The target is a BPSL0067 family protein from Snodgrassella alvi.

Target sequence: MPYIADLKTVEKIVAENDNLIASNLKKNGTWVGESRECVAVVKHFTKVGQTTNWKKGARVKENTRIQPGTAIATFNSNGKYYGHAAIYVSQTAIAITVYDQWNDTPLHTRQIKFKGHGYPANDGDQFYVIE

Starting antibody Fv, with the heavy and light chains each numbered sequentially: VH: DVQLQESGPSLVKPSQTLSLTCSVTGDSIAGKIWSWIRKFPGNRLEYMGYVFDKDDTYYNPSLKSRISITRDTSKNQYYLDLNSVTTEDTATYYCANIELDYWGQGTLVTVSA VL: DIVLTQSPATLSVTPGNSVSLSCRASQSVDAYLHWYQQKSHESPRLLIKFASTLASGIPSRFSGSGSGTDFTLSINSVETEDFGMYFCQQYRGDLLTFGGGTKLEIK

Co-folded model of the target and the binder:
């Protein structure tokens, strides 16, 4: 079963932080959860639990049935969480729109291109629904 | 709410470079994909390309040798440069997000001697 | 390039009647197709996203259907503010392309 956040609460924080980032004031933003790590977002806003228990669900790419607010993540070849986690917002043929955070950037709106380069966090092809 | 506003010259001479600025408010341009589109006389729309990151751009193949799309996240602006323009580049130019659901109001650029 | 062919080029309608506008793609775009309205001196306005999803703030008299290569925009009970240009736009390919447009005008 997918885990879905209440987007109203997420969006208020994101809107303020997006404006701070646009003004070169990202250090003044708000990180959510128990750490500044990406997984803290989905743990804070949903009931996903510990990453060791996360299961690889449906692929995000071309999946129009994913509800906005759904927790998504990247997984390794063994089907275990590895890489990045985010809150799904929407997608186009080019990119996924998410809300995510990491150590140097607070919770914000980001687009993750399909056929991306480098880390899994930057490749939309590698994202799946957390179940 | 996200708002986009084009700015730049309304008249450019043939062989010169057409340079436009899109100013974005209500959202950060960092980590997102931003587009330029133009509309020719006669209502034909053409997607020109996008910028995502410093070196992550896409250009319409018909424009590839002449177009550059860049950004400045400190100003929350992104830019269009179209080199070696001719009268056939006369159009209304729009900036927009990648979803093409937020558009600027458009700016008419005339290329004329 | 994926070519989008819109028909008819011009559609005359009496307000209150319903119309359908056609968009055909030269190859499958799955459901990656948007519909836009553009009135004189305005920016394009997104009506339908992903072939059939009504965009925020758009009246329910607008609807979209189709997938693959054949798409339809329907306007139920056309109102006077609906007259103007309508464009389809695909985003399946690397290059985003637009149809040539249908002009909706008063009969």

All structures and outcomes here come from computer prediction rather than measurement, and real binding may differ.

Are heavy S28Y, heavy Y50W and light Y91R together likely to strengthen binding? Heavy Ser28 rests against the target's helical Ile21 and Ala22, and heavy Tyr50 hydrogen-bonds to target Lys113. Light Tyr91 lies against target Thr92 and Ala93.

Result: No, predicted binding is far weaker, and the starting design remains the current lead. The candidate has no reliable bound structure, so the damage cannot be traced to any one swap.

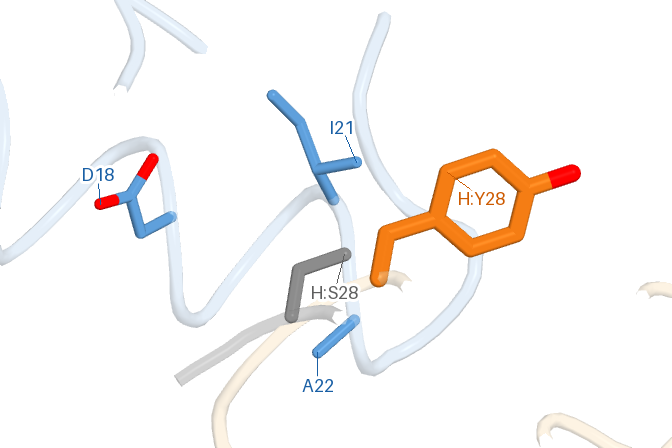
Heavy S28Y near target Asp18, Ile21 and Ala22, with the old side chain gray, the new one orange and the target's residues blue. Dashes in these pictures mark polar contacts in a single prediction; only those that persist from model to model count as bonds in the text.

Is heavy E99A something I'd regret ordering? Glu99, in CDR-H3, touches target Thr92 and hydrogen-bonds to target Thr97 and Gln111.

Result: Probably. Predicted binding gets far worse, and the swap is dropped. No trustworthy pose emerges. Alanine has neither glutamate's reach nor its hydrogen-bonding carboxylate, which suggests that this side chain helps seat the antibody on the target's strands.

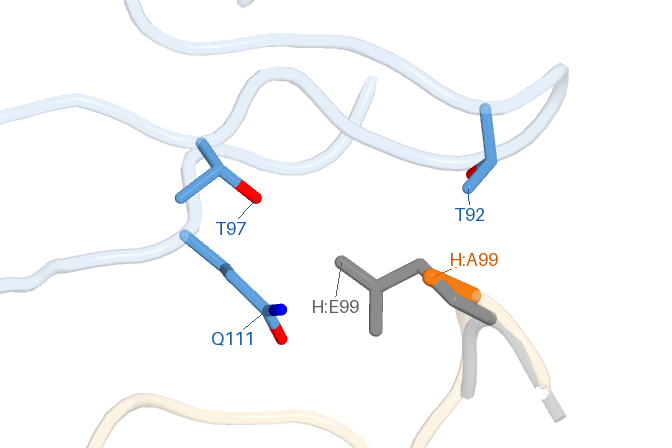
Heavy E99A with target Thr92, Thr97 and Gln111.

Does heavy G31V leave binding better or worse than in the current lead? Gly31, in CDR-H1, makes a backbone-to-backbone hydrogen bond with target Gln111.

Result: Neither. Predicted binding is about equal, so glycine stays. Valine keeps the backbone bond and adds contact with target Arg110, while heavy Tyr50 picks up target Ile94. However, heavy Lys32 loses its hydrogen bond to the backbone of target Thr109. There appears to be room for a side chain here, but the gains and the loss may cancel.

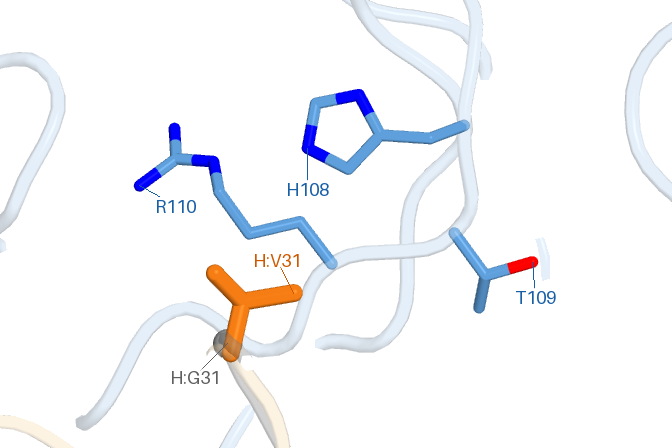
Heavy G31V beside target His108, Thr109 and Arg110.

Is heavy Y50W by itself an upgrade over the current lead? Tyr50, in CDR-H2, hydrogen-bonds to target Lys113.

Result: No, it is a predicted downgrade and is not kept. Tryptophan lies against the lysine, but the hydrogen bond is gone. Tyrosine's hydroxyl can accept a bond from a lysine amino group, whereas tryptophan's ring nitrogen is a donor, so a larger ring is probably a poor substitute.

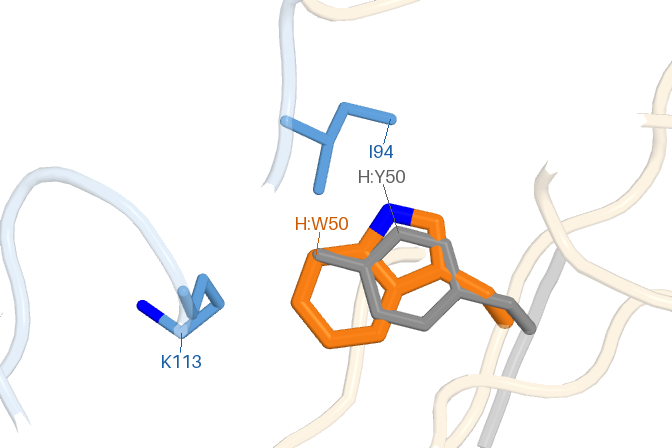
Heavy Y50W with target Ile94 and Lys113.

Are heavy D101N and light R92V likely to strengthen binding? Heavy Asp101, in CDR-H3, has no lasting contact with the target. Light Arg92, in CDR-L3, forms a salt bridge with target Glu62.

Result: Yes, predicted binding improves, and both swaps enter the current lead. Asn101 still has no lasting contact, and Val92 only grazes target Ala93, so the salt bridge is lost.

Other heavy-chain contacts shift. Asp27 now touches target Asp18, and Ile33 trades contact with target Lys113 for Ile94 and Gln111. Heavy Ile98 leaves target Ile94, and heavy Glu99 loses its bond to target Thr97. The interface may be settling into a better fit, but the swapped residues' own contacts do not explain the gain, and neither can be credited alone.

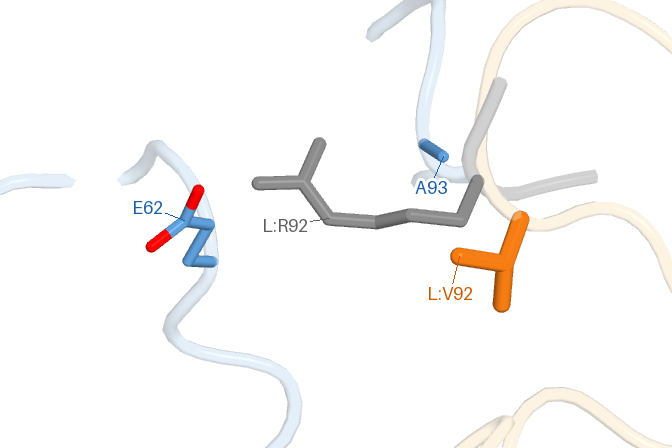
Light R92V near target Glu62 and Ala93.

Would I regret ordering heavy F52I? Phe52, in CDR-H2, lies against target Gln111 and Lys113.

Result: Probably, since predicted binding falls sharply. Phenylalanine stays. The candidate yields no dependable pose. Isoleucine is also hydrophobic, but it is shorter and branched, so the shape of the phenyl ring likely matters for covering these long target side chains.

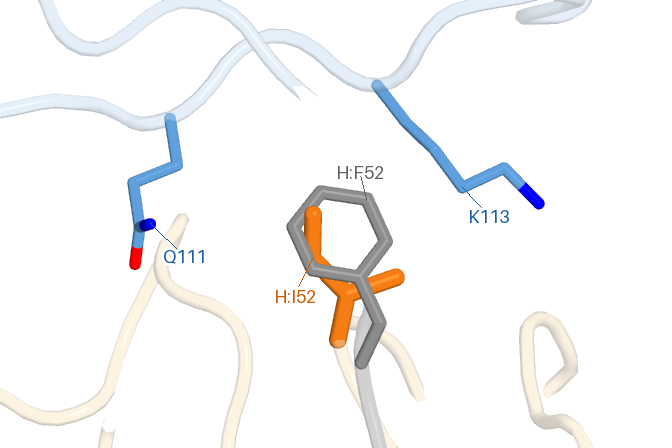
Heavy F52I with target Gln111 and Lys113.

With light D30K, is the candidate expected to hold the target more or less tightly than the current lead does? Asp30, in CDR-L1, has no persistent contact with the target.

Result: More tightly, according to the prediction, and the swap joins the current lead. Lys30 forms a salt bridge with Glu62, on a target loop. A short acidic side chain has become a long basic one that reaches the glutamate, which lost its partner when light Arg92 was replaced. As this is the only swap, the new charge pairing is the likely reason.

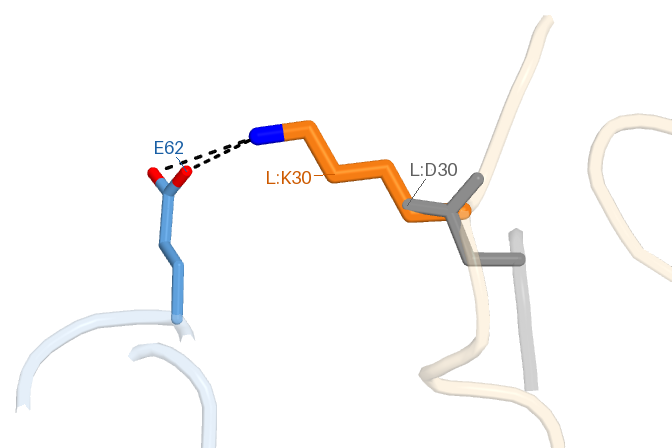
Light D30K with target Glu62.

Is heavy Y50W an upgrade on this current lead? Tyr50 now touches target Ile94 as well as hydrogen-bonding to target Lys113.

Result: No, it is again a predicted downgrade, and tyrosine stays. Tryptophan only brushes Lys113 and keeps neither the hydrogen bond nor the Ile94 contact. The same outcome in a different background supports the idea that tyrosine's hydroxyl and fit both suit this spot.

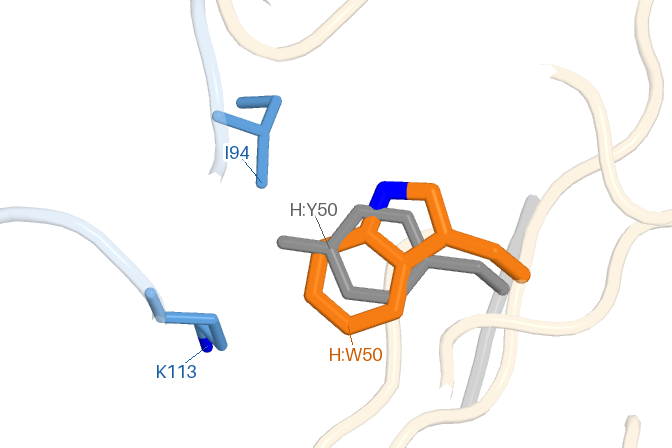
Heavy Y50W near target Ile94 and Lys113.

Are heavy G31Q, light F50L and light Y91L likely to strengthen binding? Heavy Gly31 has its backbone bond to target Gln111. Light Phe50, in CDR-L2, touches target Thr64, and light Tyr91 now lies against target Thr92 and Ile94.

Result: Yes, predicted binding is stronger, and all three are carried into the current lead. Heavy Gln31 keeps the backbone bond and rests against target Arg110. Light Leu50 still touches target Thr64, while light Leu91 makes only glancing contact with target Ala93.

Neither light-chain ring seems essential in this combination. The Arg110 contact may help, but valine made it too without a net gain, so the improvement cannot be assigned to glutamine alone.

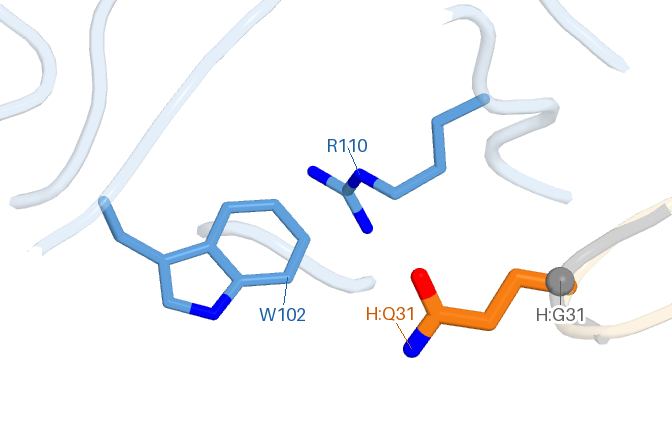
Heavy G31Q beside target Trp102 and Arg110.

Are heavy Y50R and heavy F52V swaps I'd regret ordering? Tyr50 touches target Ile94 and hydrogen-bonds to target Lys113, and Phe52 lies against that same lysine.

Result: Probably. Predicted binding is far worse, and both are dropped. Arg50 still touches Ile94 but loses the hydrogen bond, and Val52 still touches Lys113. Light Leu91 gains contact with target Thr92, while heavy Ile33 loses target Ile94. Placing a positive charge near the lysine and shrinking its hydrophobic cover could both hurt, though their effects are not separated here.

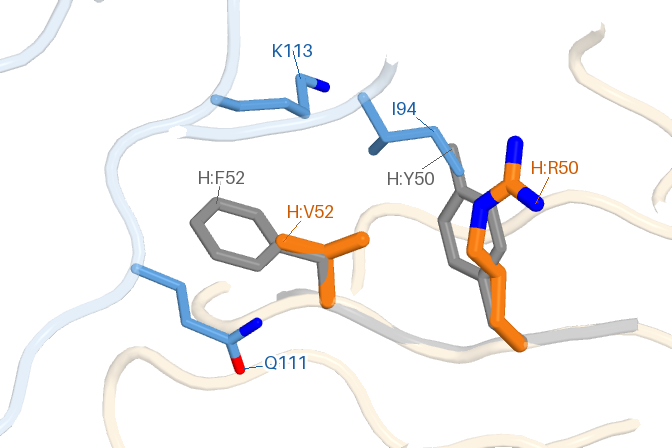
Heavy Y50R and F52V with target Ile94, Gln111 and Lys113.

Do heavy S28A, D56N and L100F leave binding better or worse than in the current lead? Ser28 touches target Ile21 and Ala22. Asp56, in CDR-H2, forms a salt bridge with target Lys113, and Leu100, in CDR-H3, rests on target Thr109.

Result: Worse, in the prediction, so none is kept. Ala28 retains the helix contacts, but Asn56 and Phe100 have no lasting hold on the target. Heavy Tyr50, Asn76 and Ile98 gain contacts with target Lys113, Ala22 and Ile94, respectively. Heavy Asp27 leaves target Asp18, and heavy Ile33 stops packing against target Ile94 and Gln111. Neutral asparagine cannot form the salt bridge, a plausible cost, although the lost packing may also contribute.

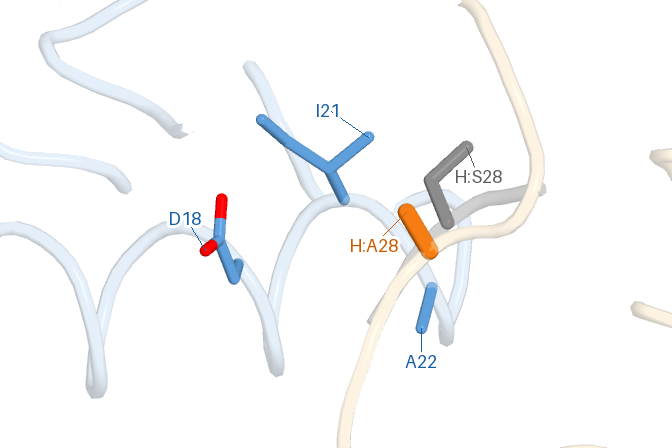
Heavy S28A near target Asp18, Ile21 and Ala22.

Are heavy I33Y and F52M an upgrade? Ile33, in CDR-H1, nestles against target Ile94 and Gln111 and hydrogen-bonds to Gln111 through its own backbone. Phe52 covers target Lys113.

Result: No, they are a large predicted downgrade, and the current lead stands. No credible bound pose is found. Tyrosine may crowd the space that isoleucine fills, and flexible methionine may replace the phenyl ring poorly, but either swap could be responsible.

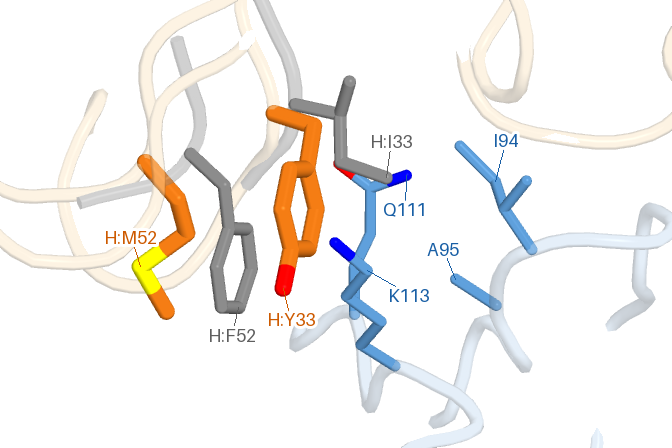
Heavy I33Y and F52M with target Ile94, Ala95, Gln111 and Lys113.

Are heavy F52Y, heavy N97F and light Y32F likely to strengthen binding? Heavy Phe52 touches target Lys113, and heavy Asn97, in CDR-H3, hydrogen-bonds to target Gln111. Light Tyr32, in CDR-L1, spreads across target Thr64, Thr92 and Ala93.

Result: No, predicted binding weakens greatly, and all three are discarded. Heavy Tyr52 keeps the lysine contact and adds a hydrogen bond to the backbone of target Gln111. Light Phe32 keeps the old contacts and adds target Glu62. Heavy Phe97 touches Gln111, but its side chain cannot hydrogen-bond.

Heavy Ile33 also loses its packing on target Gln111, and heavy Leu100 leaves target Thr109. Disruption around Gln111 is a reasonable explanation, though no swap is isolated. Added contacts do not guarantee a better design.

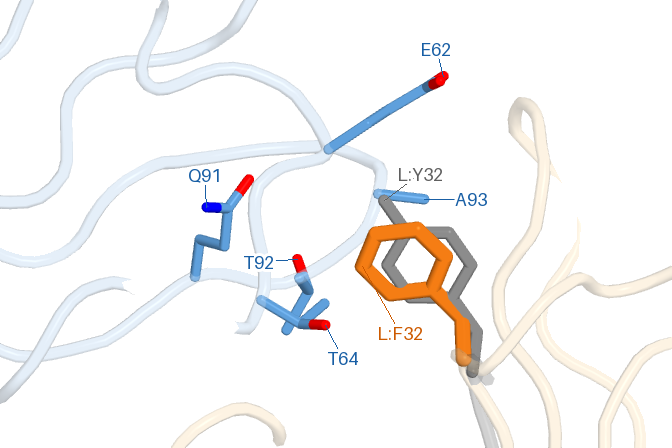
Light Y32F with target Glu62, Thr64, Gln91, Thr92 and Ala93.

Would I regret ordering heavy S28F, N97D and L100Y? Ser28 sits against target Ile21 and Ala22, Asn97 hydrogen-bonds to target Gln111, and Leu100 touches target Thr109.

Result: Probably, as predicted binding is much worse. The current lead is unchanged. Phe28 keeps the helix contacts and Tyr100 touches target Thr97 and Thr109, but Asp97 loses the hydrogen bond and hardly reaches Gln111. Heavy Asp27 leaves target Asp18, and heavy Lys32 loses its bond to the backbone of target Thr109. Aspartate lacks asparagine's donor group and brings a charge, which may be costly here. The bulky new rings may also displace their neighbours.

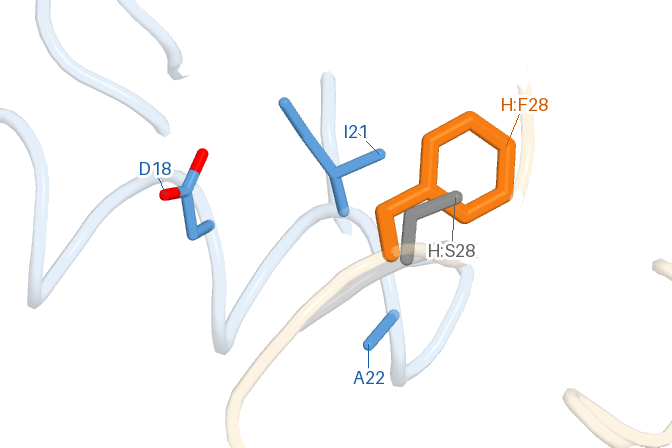
Heavy S28F near target Asp18, Ile21 and Ala22.

The best design overall carries heavy G31Q and D101N with light D30K, F50L, Y91L and R92V. It is predicted to bind far better than the starting design, and its interface is modelled with confidence.

Final sequences: VH: DVQLQESGPSLVKPSQTLSLTCSVTGDSIAQKIWSWIRKFPGNRLEYMGYVFDKDDTYYNPSLKSRISITRDTSKNQYYLDLNSVTTEDTATYYCANIELNYWGQGTLVTVSA VL: DIVLTQSPATLSVTPGNSVSLSCRASQSVKAYLHWYQQKSHESPRLLIKLASTLASGIPSRFSGSGSGTDFTLSINSVETEDFGMYFCQQLVGDLLTFGGGTKLEIK

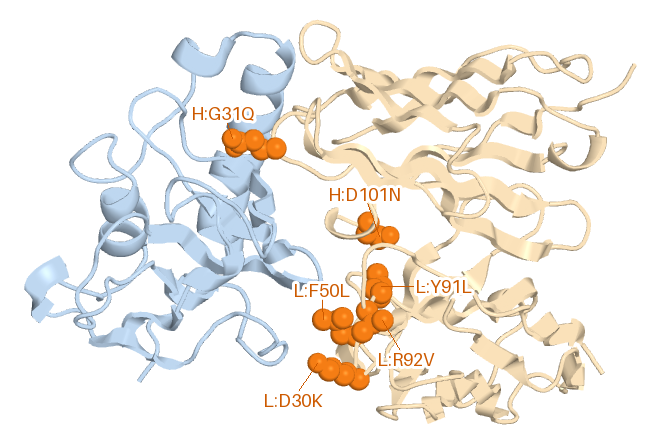
The whole final complex, with the target pale blue, the binder pale orange and the side chains that differ from the start as orange spheres.

The predictions favor a binder that grips the target's strand from Thr109 to Lys113. Heavy residues 31 to 33 hydrogen-bond along it, with room for glutamine at 31 and with isoleucine at 33 reaching target Ile94. Target Lys113 is best served by a hydroxyl from heavy Tyr50, a phenyl ring from heavy Phe52 and a negative charge from heavy Asp56. Heavy Glu99 should stay, and, on less direct evidence, so should the neutral amide of heavy Asn97 beside target Gln111 and heavy Leu100 against target Thr109.

On the light chain, the predictions favor lysine at 30 to pair with target Glu62. Light Tyr32 covers target Thr64, Thr92 and Ala93, while smaller aliphatic side chains are accepted at light 50, 91 and 92.

The clearest swaps to avoid are heavy Y50W, F52I and E99A, each predicted to weaken binding on its own. Bulky rings at heavy 28, 33, 97 and 100, and loss of the charge at heavy 56, also deserve caution, although they appear only in combination with other swaps.